The target was a putative ATP-dependent zinc protease domain-containing protein from Alteromonadales.

Target sequence: MLKKIGLCMLLLSTSVLAQDKAIIGPTAQMSVAETKLTFVARIDTGAVNTSLNAFDLQVEGGSAKKMKDNVGKIIHFTTENASGERERLSAPIVRTSTVSNSQGRETRYMVWLHVGFDGKERKVLVNLRDRSHMDYKLLIGRSWLKGKYIVDVSDKKVIGPVSPIHIVETGILVKHNWTPDFVTFHSCSVLNHLA

Starting minibinder sequence: QEEEEEEEEEEEEEERERMRRLIKLMEELMEVYKDDVDEEAMQELYDMIDVVKSLGDFKIIKELYDEFINLLDGEEEEE

The predicted pose of the binder on its target:
Amino acid sequence: MLKKIGLCMLLLSTSVLAQDKAIIGPTAQMSVAETKLTFVARIDTGAVNTSLNAFDLQVEGGSAKKMKDNVGKIIHFTTENASGERERLSAPIVRTSTVSNSQGRETRYMVWLHVGFDGKERKVLVNLRDRSHMDYKLLIGRSWLKGKYIVDVSDKKVIGPVSPIHIVETGILVKHNWTPDFVTFHSCSVLNHLA
Amino acid sequence: QEEEEEEEEEEEEEERERMRRLIKLMEELMEVYKDDVDEEAMQELYDMIDVVKSLGDFKIIKELYDEFINLLDGEEEEE
């Protein structure tokens, strides 16, 4: 009797959890509204703020002496996602921040951006850093996650605008033409899915 | 002569636009960080913004903005 009641209560608690906070994996396909692009992002609970790939930074009427002197000025920058899609943006510099990580310390400009997941977006401060040499062009920090998301590190999805699973479903006919030869394509698709 | 006057007018308009931008940015920052700053300090900042808006002096606005950033300032970590 008590064990059956305990099972029912367990099922009910899973429904409540789903209503309060959404689940996000260790990586996710995210939007940055101002760019009209999507990014495969690393979800980084060790980072305070979100960081976006940006290069060719140009500050209108900018001073080279102190980066803080440029707060309130317009910065122009180019961003690029892992698929090589680029956009040139402009935004007001909201503040600077000094970021410490395993590569050292550096000061970055920060701008407001709308970063979204699963059709829901949040306005957050995003620091600008050249991430061209990194696998993830967007890093999601705690400020974006706070209060709305739980990170499930066991969630292993192949993420990106050009994921192997996505290509198989949209451009490869593995599931439409079922033959022994297409089993090889299907097996590659399954292997990509398991990877 | 006319080109010099045009440049001065463009610079003045750029400064006014930057000033309006700083006020908007400050209001946005205060909303985002309202729970991270002492309530009395936050109220004082709201009162000062109203005064600064009426004055329209860029240097005063920038100094207020910088003081607010210093209240929030700290090194960020990134993994």

Every structure and outcome here was computed, and none was measured in the lab.

## Mutant 1: Ile69Arg

Ile69, in helix 3 of the binder, rested against the target's Arg95. With Ile69Arg, predicted binding weakened sharply relative to the starting design, which remained the template for further edits. The mutant could not be placed reliably on the target. The likely trouble was a positive charge brought up against another arginine, where a hydrophobic side chain had sat.

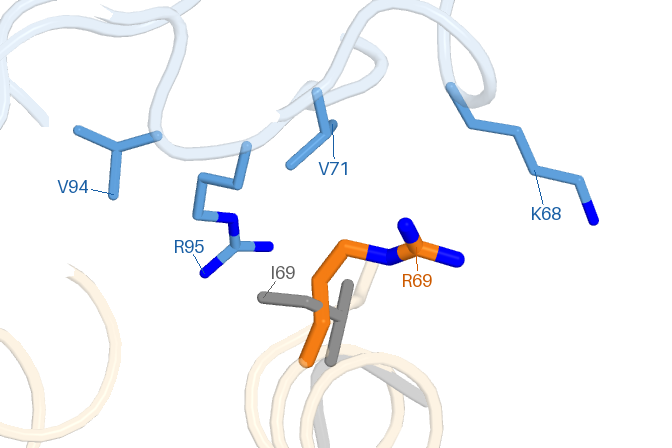
Ile69Arg near target Lys68, Val71, Val94 and Arg95, with the old side chain gray, the new one orange and target residues blue. Each close-up shows one of several predicted models, with close polar atoms joined by dashes; the text goes by what most predictions agree on, which may be fewer bonds.

## Mutant 2: Leu72Met

Further along helix 3, Leu72 only grazed target Arg95. The Leu72Met variant was predicted to engage the target about as strongly as the template did, and was not kept. Methionine made no lasting contact, so this position probably lay too far out for a conservative swap to matter.

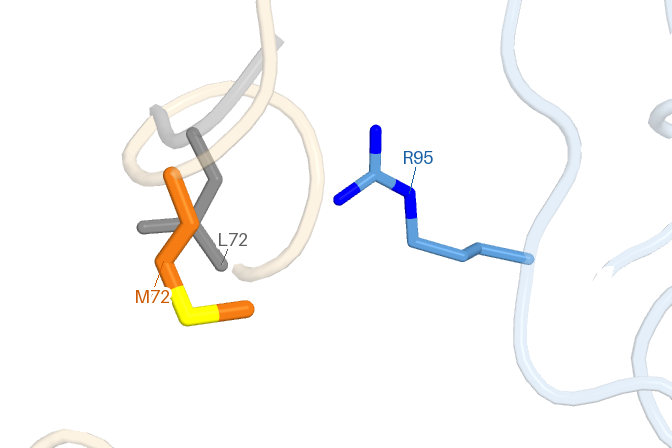
Leu72Met beside target Arg95.

## Mutant 3: Glu28Asn

Glu28, in binder helix 1, lay against target Trp112, hydrogen-bonded to it and formed a salt bridge with target Lys123. Following Glu28Asn, the binder was expected to bind more weakly, and the edit was dropped. No dependable pose emerged, but a shorter, neutral amide could not have kept the salt bridge.

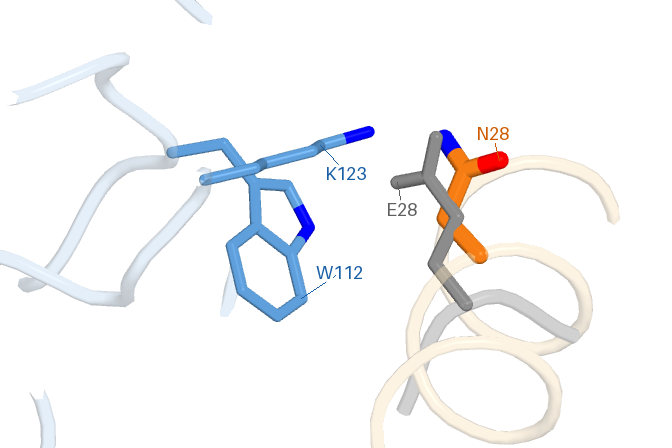
Glu28Asn with target Trp112 and Lys123.

## Mutant 4: Leu25His/Glu76His

Leu25 in helix 1 covered target Pro92 and Val94. Glu76, in the binder's C-terminal strand, touched target Asn49, Ser97 and Val99 and paired its backbone with target Thr98 and Ser100. The Leu25His/Glu76His edits severely compromised predicted affinity and left no trustworthy pose. A polar ring may have suited the hydrophobic patch poorly, or the strand may have lost its footing; neither edit was tested alone.

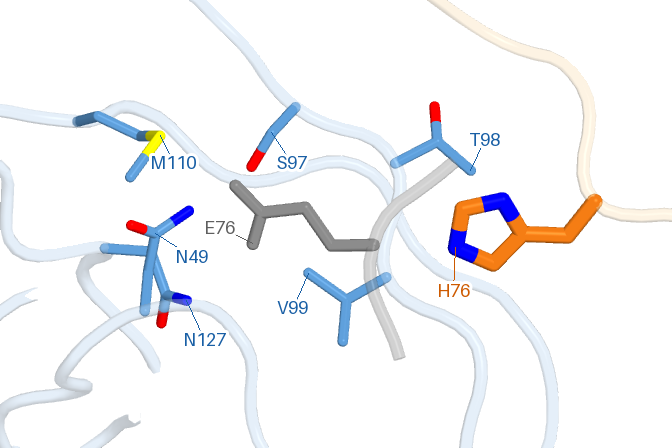
Glu76His, overlaid on the template's pose, among target Asn49, Ser97, Thr98 and Val99.

## Mutant 5: Glu2Ser/Glu63Asp

Neither Glu2, in the binder's N-terminal loop, nor Glu63, in helix 3, had a stable partner on the target. With Glu2Ser/Glu63Asp, predicted binding improved, and this mutant became the template.

The new residues made no stable contacts either, but the pose moved. Binder Glu75 gained a backbone hydrogen bond to target Thr98, and binder Glu76 a salt bridge to target Arg105. Binder Glu77 settled against target Val48 and took over Glu76's former site. The contacts did not reveal how the edits caused this, or which one mattered.

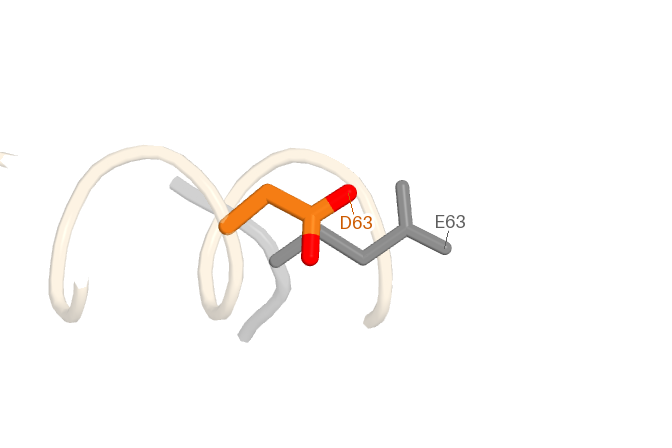
Glu63Asp, with no target residue near enough to draw.

## Mutant 6: Gly74Glu

Gly74, in the loop before the binder's strand, hydrogen-bonded through its backbone to target Arg95. The Gly74Glu variant was modelled as engaging the target less strongly than the template did. Glu74 merely brushed that arginine, and in the shifted pose binder Glu75 and Glu76 lost their links to target Lys68, Thr98 and Arg105, although Glu76 found others. Glycine's backbone freedom probably helped the loop steer the strand into place.

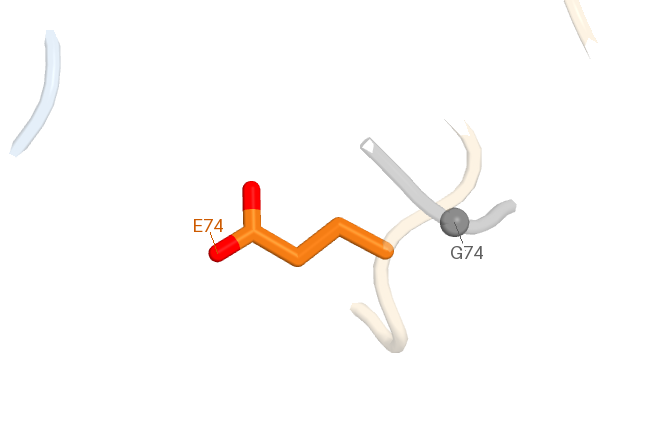
Gly74Glu, with no target residue within drawing range.

## Mutant 7: Glu28Asp

The template's Glu28 still held target Trp112 and Lys123. Following Glu28Asp, the binder was predicted to bind more weakly. Aspartate kept the packing and the salt bridge but lost the hydrogen bond to the tryptophan, and the pose shifted, bringing binder Lys24 close to the like charge of target Lys123. Together with the asparagine result, this suggested that glutamate's reach mattered and that charge alone was not enough.

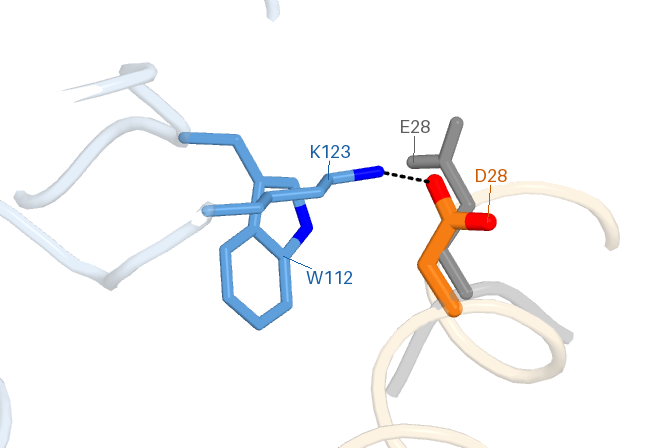
Glu28Asp with target Trp112 and Lys123.

## Mutant 8: Leu22Phe/Glu75Lys

Leu22 in helix 1 sat on target Val71 and Gly72, while the binder's loop residue Glu75 made a salt bridge to target Lys68 and a backbone bond to target Thr98. The Leu22Phe/Glu75Lys edits cut computed affinity drastically, and no convincing complex formed. The ring may have been too bulky, or the reversed charge may have repelled the target's lysine, but the two effects could not be separated.

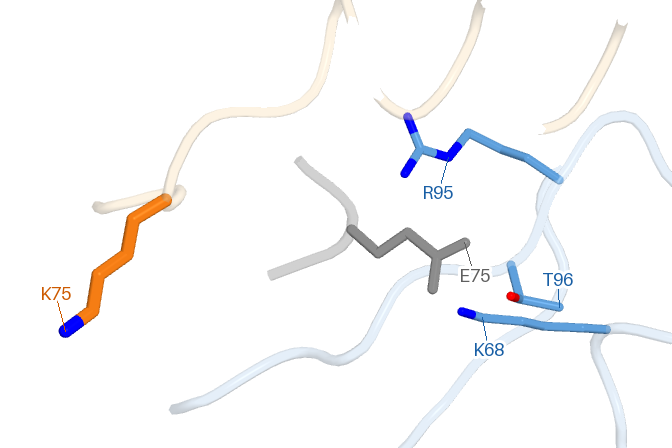
Glu75Lys, overlaid on the template's pose, near target Lys68, Arg95 and Thr96.

## Mutant 9: Arg18Asn/Glu78Asp

Arg18 in helix 1 hydrogen-bonded to the backbone of target Asp69 and Val71 and lay along target Gly72 and Lys73. In the binder's strand, Glu78 paired backbones with target Val48. With Arg18Asn/Glu78Asp, modelled binding weakened greatly.

Asp78 found a salt bridge to target Arg108, but Asn18 had no steady partner, and binder Glu28 and Gly74 lost their bonds to target Trp112 and Arg95. Asparagine was probably too short to replace arginine, though the strand edit may have shared the blame.

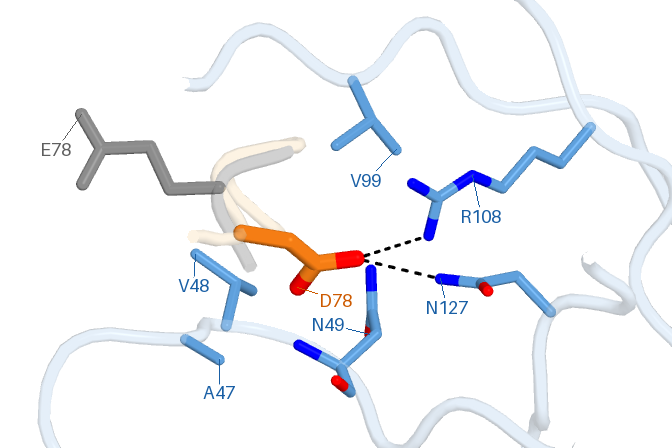
Glu78Asp near target Val48, Asn49, Val99 and Arg108, with the old binder laid onto the new pose.

## Mutant 10: Leu29Lys/Glu77Tyr

Leu29 in helix 1 nestled against target Val94 and Trp112. In the binder's strand, Glu77 hydrogen-bonded to target Asn49 and Ser97, touched Val48 and Val99, and paired backbones with Thr98 and Ser100. The Leu29Lys/Glu77Tyr variant was predicted to engage the target far less strongly than the template did. Its placement was uncertain. Either a charge on the hydrophobic patch or a large ring in the strand's polar network could have been responsible.

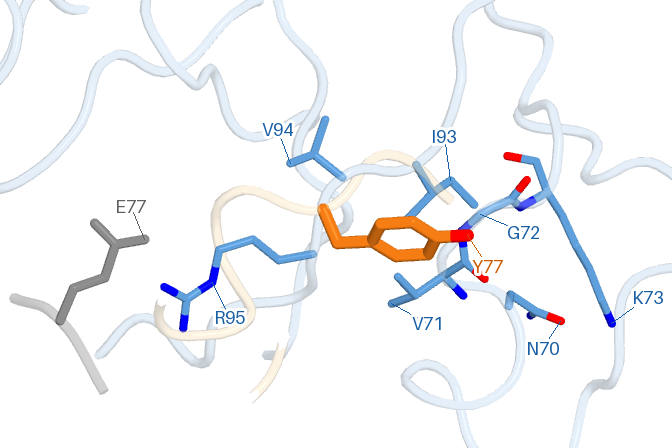
Glu77Tyr, overlaid on the template's pose, with target Asn70, Val71, Val94 and Arg95 among the residues drawn.

## Mutant 11: Tyr33Lys

Tyr33 in binder helix 1 made only glancing contact with target Trp112 and Leu125. Following Tyr33Lys, the binder was expected to bind much more weakly. Lysine found no steady partner, binder Glu28 let go of target Trp112, and binder Leu29 came off target Val94. Despite its light touch, the tyrosine may have helped seat this stretch of helix.

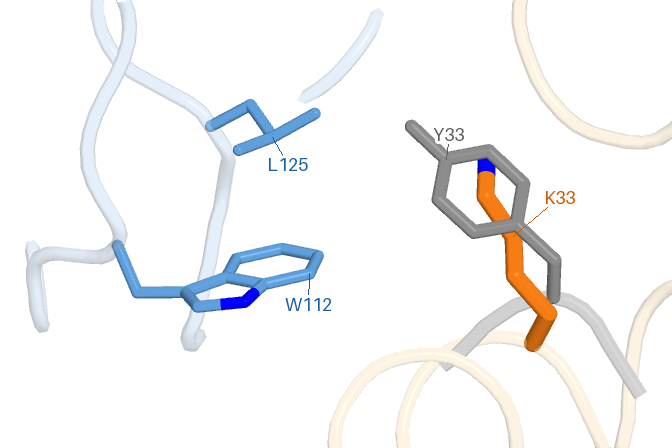
Tyr33Lys beside target Trp112 and Leu125.

## Mutant 12: Ile69Leu

Ile69 in the template's helix 3 still leaned on target Arg95. The Ile69Leu edit boosted predicted affinity and was carried forward with Glu2Ser/Glu63Asp. Leucine kept the same contact, and binder Asp36 gained a salt bridge to target Lys146. Unlike arginine, leucine preserved the hydrophobic surface, and its different branching perhaps let the helices settle better.

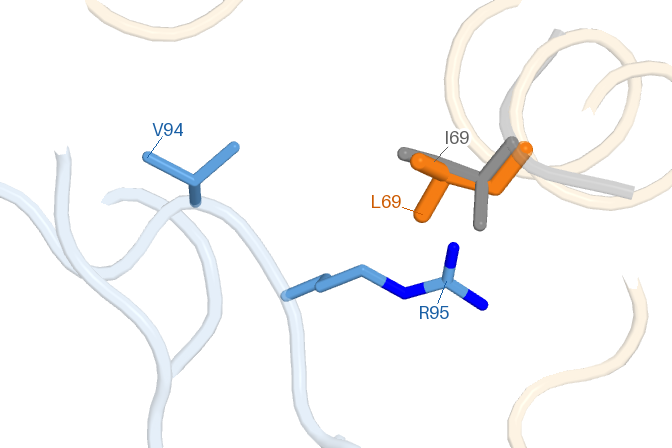
Ile69Leu with target Val94 and Arg95.

## Mutant 13: Glu14Val/Leu29Phe

In binder helix 1, Glu14 had no regular contact with the target, whereas Leu29 touched target Val94 and Trp112. With Glu14Val/Leu29Phe, predicted binding fell far below that of the new template. Val14 stayed out of the interface, and Phe29 added target Leu125 to leucine's partners, but binder Glu75 and Glu77 lost hydrogen bonds to the target backbone. The larger ring may have disturbed the fit, although this pair alone could not show that.

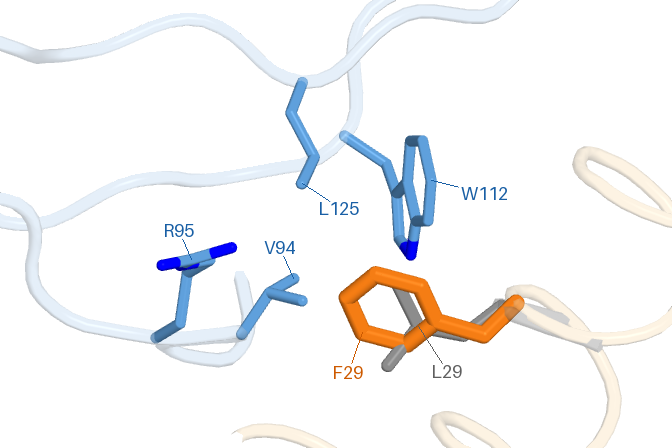
Leu29Phe among target Val94, Arg95, Trp112 and Leu125.

## Mutant 14: Leu29Phe

Here binder Leu29, against target Val94 and Trp112, was changed on its own. The Leu29Phe edit compromised predicted affinity, though less than the pair had. The ring again reached target Leu125, but binder Asp36 lost its bridge to target Lys146, and binder Glu79 left target Ala47. With lysine's charge absent, size or shape was the likely problem. The milder loss implied that Glu14Val had also done harm, for reasons its contacts did not explain.

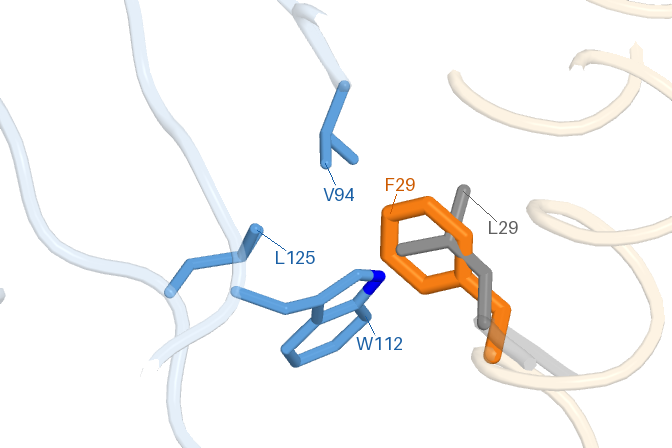
Leu29Phe with target Val94, Trp112 and Leu125.

## Mutant 15: Glu28Asp/Leu29Phe

Binder Glu28 and Leu29 shared target Trp112 and also reached target Lys123 and Val94, respectively. Following Glu28Asp/Leu29Phe, the binder was predicted to bind far more weakly. Asp28 kept the salt bridge without the tryptophan hydrogen bond, and Phe29 again touched target Leu125. The pose shifted, and binder Glu75, Glu76 and Glu77 each lost a polar contact. Each edit had been unfavorable alone, and their costs appeared to accumulate.

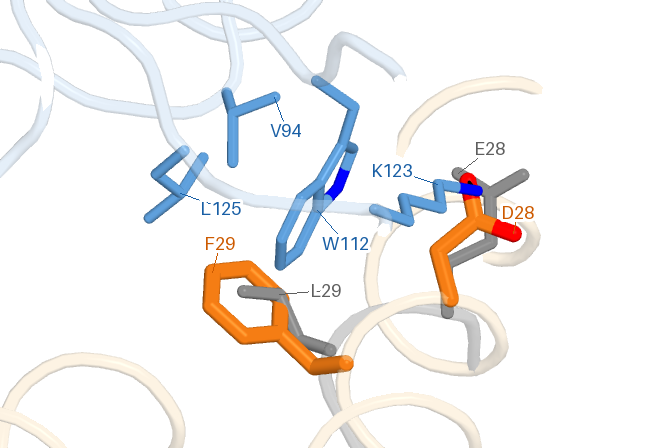
Glu28Asp/Leu29Phe with target Val94, Trp112, Lys123 and Leu125.

## What the predictions favored

The best design was mutant 12, carrying Glu2Ser/Glu63Asp/Ile69Leu. Its interface was modelled with confidence, and its predicted binding was far better than the starting design's.

Final sequence: QSEEEEEEEEEEEEERERMRRLIKLMEELMEVYKDDVDEEAMQELYDMIDVVKSLGDFKIIKDLYDEFLNLLDGEEEEE

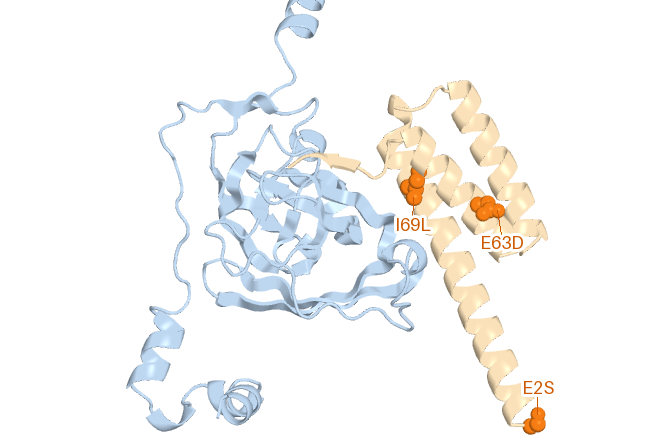
The final complex, with the target pale blue, the binder pale orange and side chains that differ from the start as orange spheres.

The predictions favored a helix that laid leucines 22, 25 and 29 across target Val71, Pro92, Val94 and Trp112. Long polar side chains flanked them: binder Arg18 reached the target backbone, and Glu28 spanned target Trp112 and Lys123. Tyrosine was preferred to lysine at binder position 33, and leucine did best at 69, against target Arg95.

They also favored a flexible Gly74 leading into an acidic tail that paired with the target's strand. Binder Glu77 bonded to target Asn49 and Ser97, while Glu75, Glu76 and Glu79 met target Lys68, Arg105, Arg108 and Arg131. The case for binder positions 18, 22, 25 and the tail rested only on contacts and paired edits, and positions outside the interface mattered too.

The changes to avoid, on these predictions, were a positive charge at binder position 33 or 69, a shorter side chain at 28, glutamate at 74, and an aromatic ring at 29, even though it touched more of the target.